Student: The target is large ribosomal subunit protein uL29 from Myxococcia: MIAKELRTKDDKELNVLLAEARSKLFDHKIKNGIHQLVDVSQIRKTRREIARIETILRSREIAKASQAEQE

The starting nanobody, numbered sequentially along its chain, is: QVQLVESGGGLVQAGGSLRLSCAASGSISLIVKMGWYRQAPGKQRELVAVIYSSGTTSYADSVEGRSTISSDNAKNTVYLQLSSLKPEDTAVYYCNAQLLRNVRNFQLENYWGQGTQVTVSS

Predicted complex (target, then binder):
Amino acid sequence: MIAKELRTKDDKELNVLLAEARSKLFDHKIKNGIHQLVDVSQIRKTRREIARIETILRSREIAKASQAEQE
Amino acid sequence: QVQLVESGGGLVQAGGSLRLSCAASGSISLIVKMGWYRQAPGKQRELVAVIYSSGTTSYADSVEGRSTISSDNAKNTVYLQLSSLKPEDTAVYYCNAQLLRNVRNFQLENYWGQGTQVTVSS
């Protein structure tokens, strides 16, 4: 999922997607012992998705902190 | 405090089809994935199919091409359609749900149903 699509999600949805991506990454690492099931491109893709979600969540935390200071 | 209830199992002839259902109830907040596992007598429990909250699916090689997992998120229900059934598919089928309980600790909890028997006669 690209960053543009991720930005349409609320924090709750993003946290579920983050947990999902981490679960997928764990499942791929477990399957790595089976040569035919190793898809290195999917591992890389999943790591990139995790990074995108974490970046968006961090940006939103910063924005919330800035708004709270105005009150 | 999450309960999973399977249904749809039974006796079917080889080449037939079954649709398994699993409904989750109780304190359901953030479902990460739901799926089906099976266990034949004297064998280890094995993955059959999983569906993630995003709609992404994954299947065991043994059932790929003859099974479809789907979900109804409004009902917290997952379905497994099995077709072209073989005697080797005879097992107890268990529903699994993985929930995210605490985002800060990345606390994942797995819940299991009691299982539903599928028997495929030759």

Tutor: All structures and binding outcomes here are computed predictions, not measurements.

Student: Do the binder substitutions S54->T and S58->A leave affinity intact?

Tutor: No, predicted affinity drops. In CDR2, S54 hydrogen-bonds to target E20 through both backbone and side chain, while S58 only grazes target K31. Threonine keeps the hydroxyl, but its added methyl may disturb the fit at E20. The mutant has no reliable modelled pose, so that remains a guess.

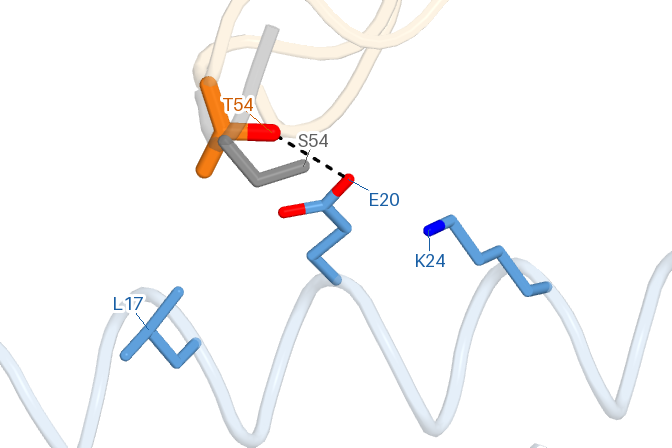
S54->T near target L17, E20 and K24, with the old side chain gray, the new one orange and target residues blue. Here and below, any dashes link polar atoms that lie close in one sampled model; the text follows the consensus of the predictions, so the two can differ.

Student: What is the expected affinity change for K33->R with F106->V?

Tutor: A decrease. K33 in CDR1 hydrogen-bonds to target S23 and forms a salt bridge with target D27, and F106 in CDR3 rests against target R22. Arginine keeps the charge but changes its geometry, and valine has less reach than phenylalanine. With no trustworthy pose, either could be responsible.

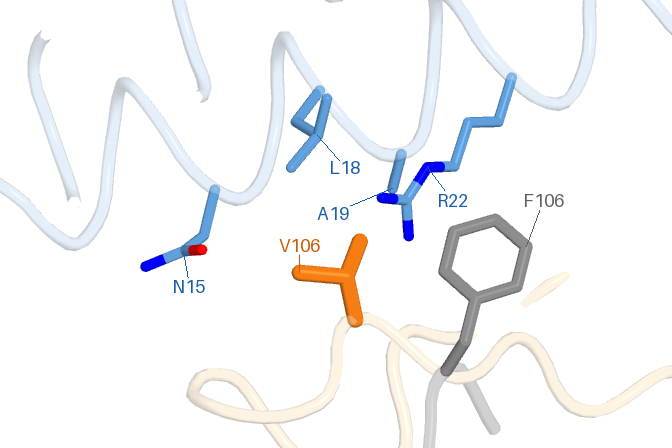
F106->V beside target N15, L18, A19 and R22.

Student: Is the effect of T56->S with V103->P positive, negative or null?

Tutor: Positive, by prediction, so this mutant becomes the template. In CDR2, S56 keeps threonine's hydrogen bond to target K24 but gives up the packing against it. In CDR3, P103 sits against target N15 as valine did. The contacts don't explain the gain, though proline may steady the loop.

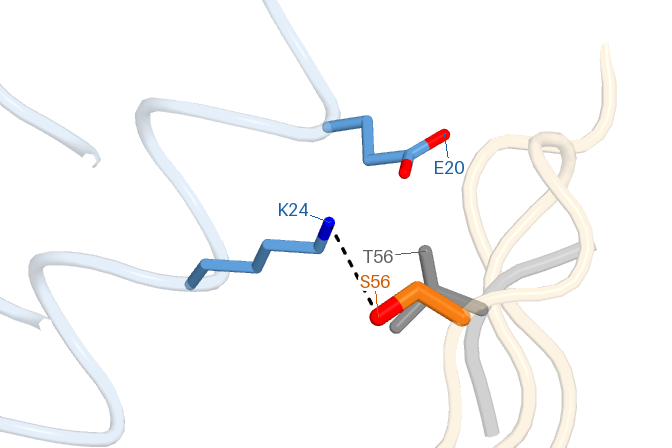
T56->S near target E20 and K24.

Student: Is binding preserved with S54->L and F106->V?

Tutor: No, it is predicted to weaken, and the binder cannot be placed reliably. Leucine lacks the hydroxyl that S54 offers target E20, and valine may cover less of target L18, A19 and R22, where the template's F106 lies.

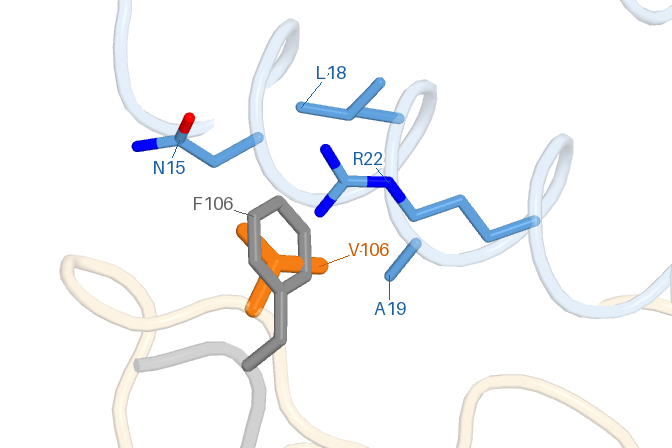
F106->V with target N15, L18, A19 and R22.

Student: How would you rate L100->Y together with F106->I?

Tutor: Very harmful to predicted binding. In the template, L100 of CDR3 nestles against target N15, V16 and A19, and F106 covers the neighbouring patch. Tyrosine may be too bulky there, and isoleucine may fit poorly, but no dependable pose emerges to show it.

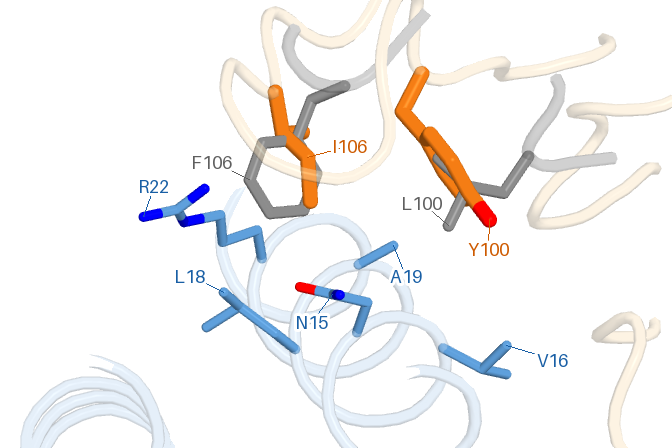
L100->Y and F106->I near target N15, V16, L18, A19 and R22.

Student: Does affinity survive R104->G and N105->S?

Tutor: Yes, predicted affinity is about the same, and the template stays. Neither CDR3 position touches the target consistently, before or after, which probably explains the tolerance. Binder S53 loses a backbone hydrogen bond to target E20 at no evident net cost.

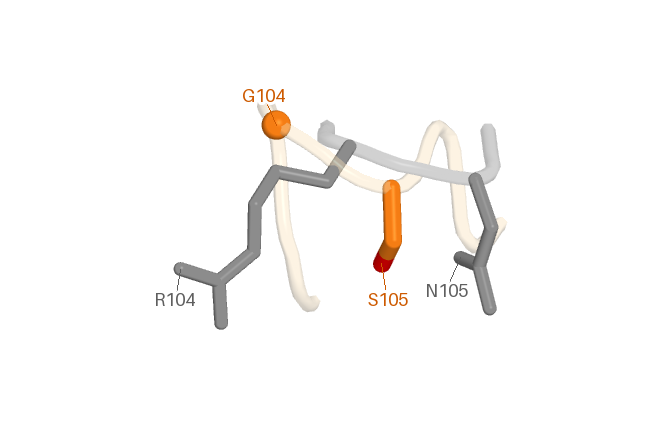
R104->G and N105->S, with no target residue close enough to draw.

Student: What change should we expect from S58->L, N105->S and F106->P?

Tutor: An increase in predicted affinity, and all three enter the template. Where serine grazed target K31, L58 packs against target D27 and K31, plausibly using the hydrocarbon part of the lysine. S105 brushes target N15, and P106 lies on target N15 and L18, leaving A19 and R22, so an aromatic ring is not required there.

Elsewhere, binder D61 gains a salt bridge to target K31, Y52 gains packing on target S23, and P103 trades packing on target N15 for a backbone hydrogen bond. Binder K33 loses its bond to S23. No single substitution can take the credit.

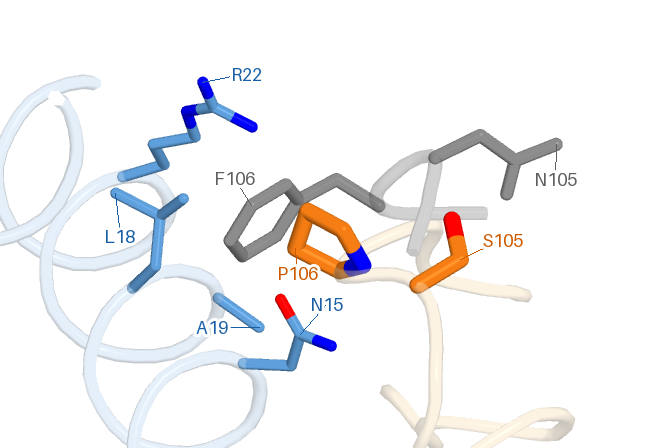
F106->P and N105->S near target N15, L18, A19 and R22, with the old binder laid onto the new pose.

Student: Which way do L58->S, R104->G and E109->Y move affinity?

Tutor: Downward, in the prediction. S58 hydrogen-bonds to target K31, but leucine's packing on target D27 and K31 goes, as does the salt bridge from binder D61. G104 keeps the backbone bond that R104 now makes to target N15, and CDR3 position 109 has no lasting contact either way. I infer that the loss centres on 58.

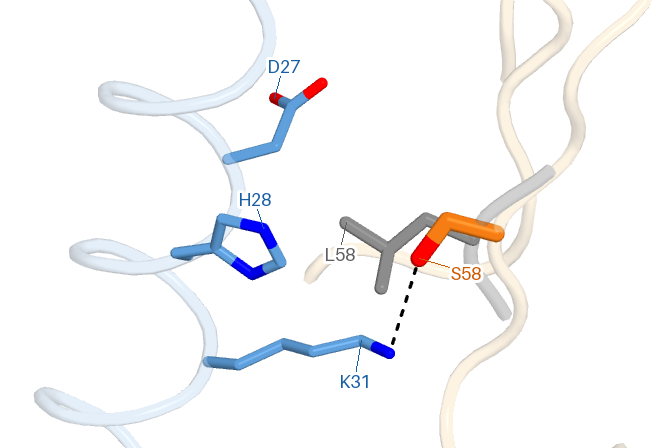
L58->S beside target D27, H28 and K31.

Student: Is binding preserved with V32->F, S54->Y and L58->K?

Tutor: No, predicted binding is greatly reduced, with no credible pose. V32 in CDR1 fits against target A19 and E20, and S54 also meets E20, so aromatic rings at both may crowd that stretch of helix. K58 would also bring a positive charge near target K31.

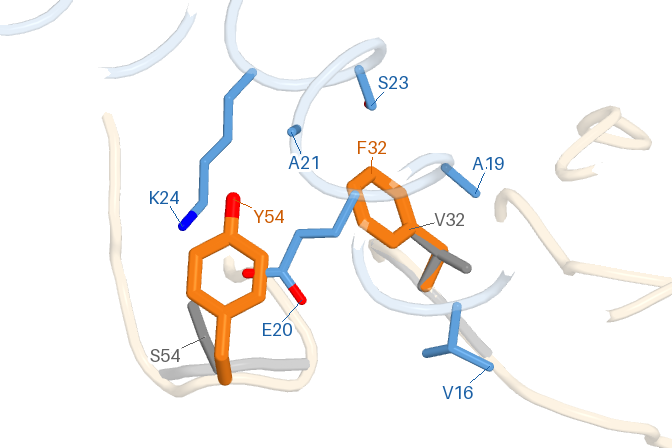
V32->F and S54->Y near target V16, A19, E20, A21, S23 and K24, with the mutant laid onto the template's pose.

Student: How do you rate Y52->F, Y59->V and S105->I?

Tutor: Harmful to binding, the prediction suggests. In CDR2, F52 still packs on target E20, S23 and K24, but cannot make tyrosine's hydrogen bond to target D27. That may be the cost, even though binder Y37 picks up a bond to D27. Nearby, V59 keeps the backbone bond to target K31, and I105, like serine, only skims target N15.

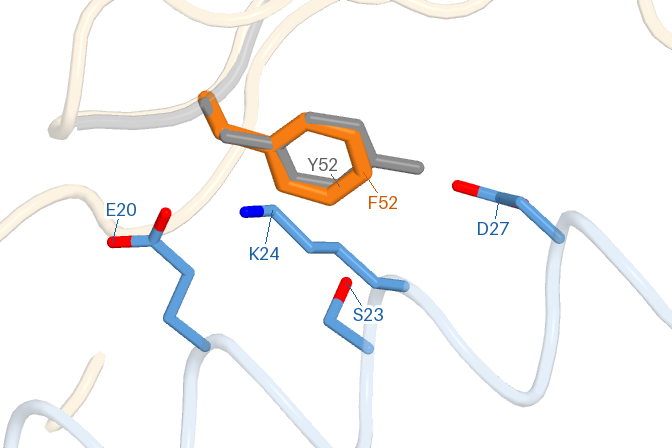
Y52->F with target E20, S23, K24 and D27.

Student: Does I31->L leave affinity intact?

Tutor: More than intact: predicted affinity rises sharply, and L31 joins the template. This CDR1 position goes from no consistent contact to a light touch on target V16, hardly enough to explain the gain. Meanwhile, binder K33 regains its hydrogen bond to target S23, and framework L47 packs on target I30 and K31, though Y52 loses packing on S23 and D61 on target Q36. As the only substitution, it earns the credit, perhaps by changing how the loop seats the binder.

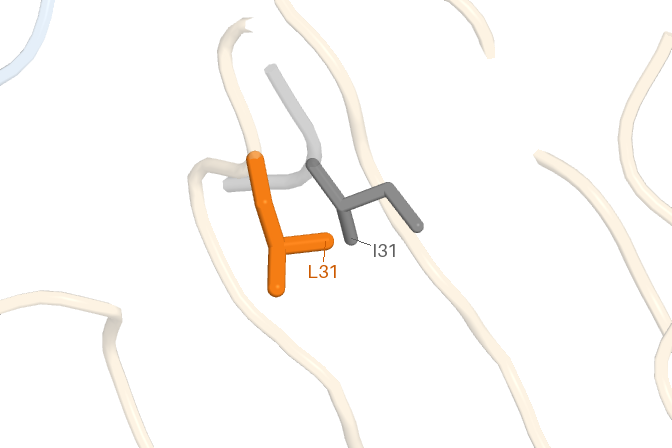
I31->L, with no target residue near enough to draw.

Student: What is the expected affinity change for S54->R with Y59->F?

Tutor: A decrease. R54 keeps the backbone bond to target E20, packs on target L17 and E20, and reaches target E49 for a salt bridge, but serine's side-chain bond is gone. F59 keeps its backbone bond to target K31. Binder L108 gains packing on target A19, yet L47 leaves target I30 and K31, and D61 loses a backbone bond to target N32. The new salt bridge apparently does not cover those losses.

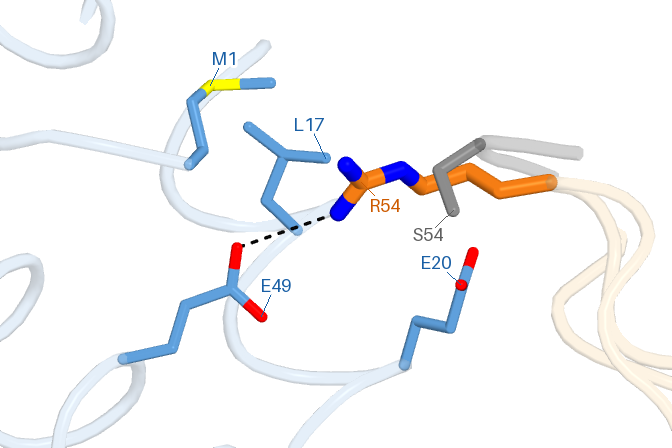
S54->R with target M1, L17, E20 and E49.

Student: Is the effect of Y52->R with S54->M positive, negative or null?

Tutor: Strongly negative for predicted affinity, and the pose is unresolved. The mutant removes the ring lying on target E20 and K24, along with the hydroxyls that bond to target D27 and E20. Arginine could in principle pair with either acid, but seems not to compensate.

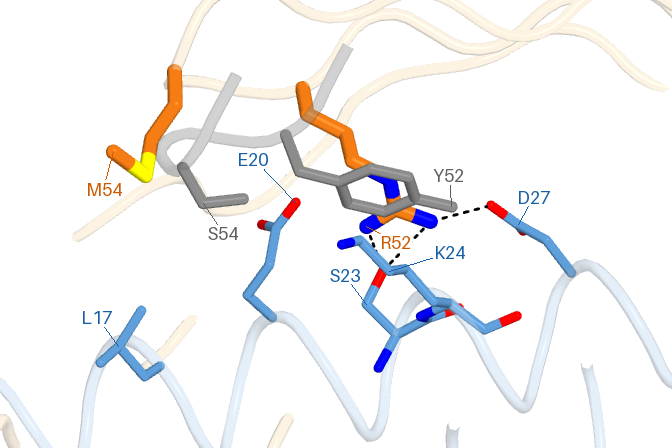
Y52->R and S54->M near target L17, E20, S23, K24 and D27.

Student: Is binding preserved with V32->I, L58->F and L108->Q?

Tutor: No, it is predicted to fall steeply. Each new residue keeps its predecessor's target partners: A19 and E20 for I32; D27, H28 and K31 for F58; and a faint touch on A19 for Q108 in CDR3. Binder Y52 gains packing on target S23, but L47 again leaves target I30 and K31, and D61 loses its backbone bond to target N32. Extra bulk may push that edge away, though the contacts hardly explain so large a drop.

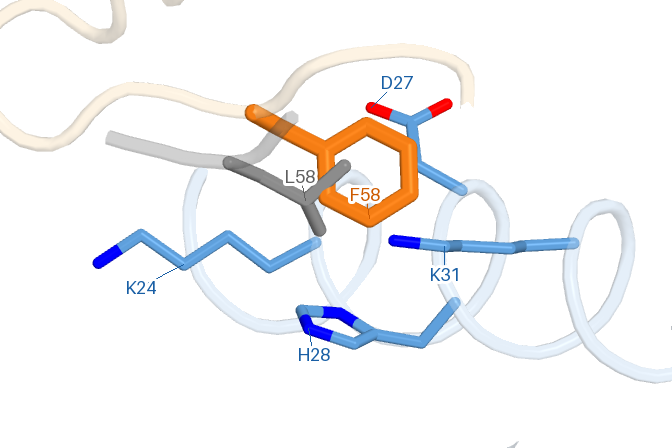
L58->F beside target K24, D27, H28 and K31.

Student: How would you rate S53->R with L58->Y?

Tutor: Most likely harmful to predicted binding. In CDR2, R53 exchanges serine's hydrogen bond to target E20 for packing on target V16. Y58 packs on target D27 and K31 and bonds to the D27 backbone, but loses target H28. Binder P106 and L108 gain packing on target L18 and A19, respectively, while L47 comes away from target D27, I30 and K31. Again, a ring at 58 coincides with lost framework contact.

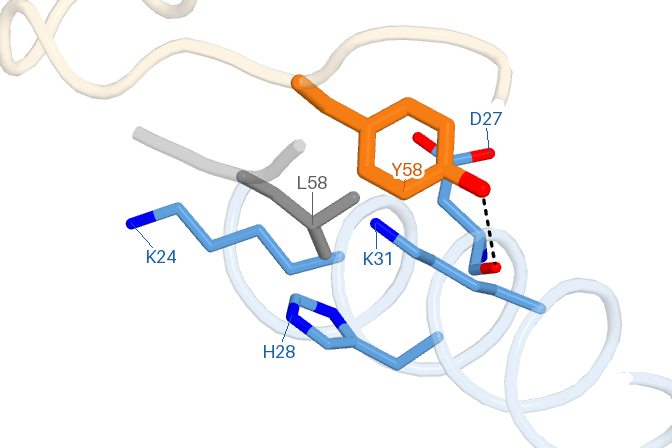
L58->Y near target K24, D27, H28 and K31.

Student: Do S53->Y and R104->G leave affinity intact?

Tutor: Predicted affinity actually increases, and both are kept. Serine hydrogen-bonded to target E20. Y53 holds E20 through its backbone, spreads over target E13, V16 and L17, and hydrogen-bonds to E13. Binder S56 also gains a bond to E20. G104 only brushes target N15, where arginine had no stable contact in this template. Tyrosine is the likelier contributor, though it is never tested alone.

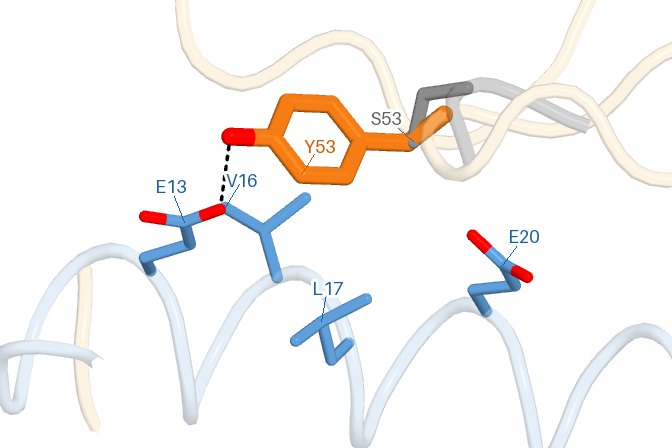
S53->Y with target E13, V16, L17 and E20.

Student: Which design is best overall?

Tutor: This last mutant, carrying I31->L, S53->Y, T56->S, S58->L, V103->P, R104->G, N105->S and F106->P. It is predicted to bind far better than the start, with a confidently modelled interface.

Its sequence is: QVQLVESGGGLVQAGGSLRLSCAASGSISLLVKMGWYRQAPGKQRELVAVIYYSGSTLYADSVEGRSTISSDNAKNTVYLQLSSLKPEDTAVYYCNAQLLRNPGSPQLENYWGQGTQVTVSS

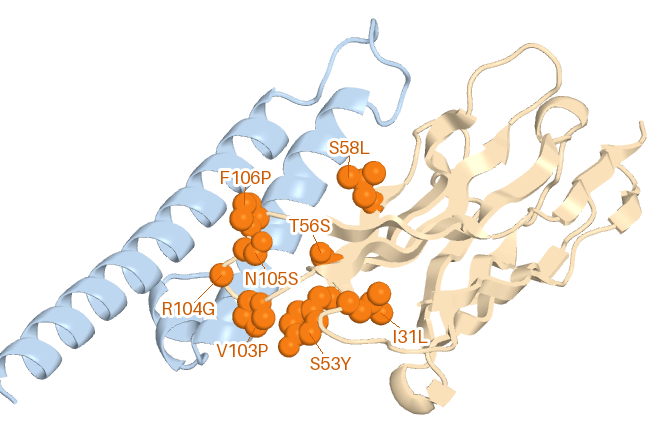
The whole final complex, with the target pale blue, the binder pale orange and side chains that differ from the start as orange spheres.

Student: What does this target want from a binder?

Tutor: The predictions favor hydroxyls and a positive charge along the polar middle of its helix. Binder S54 and S56 bond to target E20, S56 also to K24, and Y52 to D27 while packing on E20 and K24. Binder K33 pairs with target D27 and, with Q98, bonds to S23.

Toward the helix's start, they favor Y53 over target E13, V16 and L17, and compact nonpolar residues, L30, V32, L100 and P103, across target K12 to E20. At the other end, they favor L58 on target D27, H28 and K31, L47 on D27 and I30, and D61 with K31 and N32. Leucine at binder 31 helps, probably indirectly.

They disfavor replacing binder S54 or Y52, enlarging V32 or L100, putting rings or lysine at 58, and using valine or isoleucine at 106. Those substitutions all come with others, so each warning is provisional.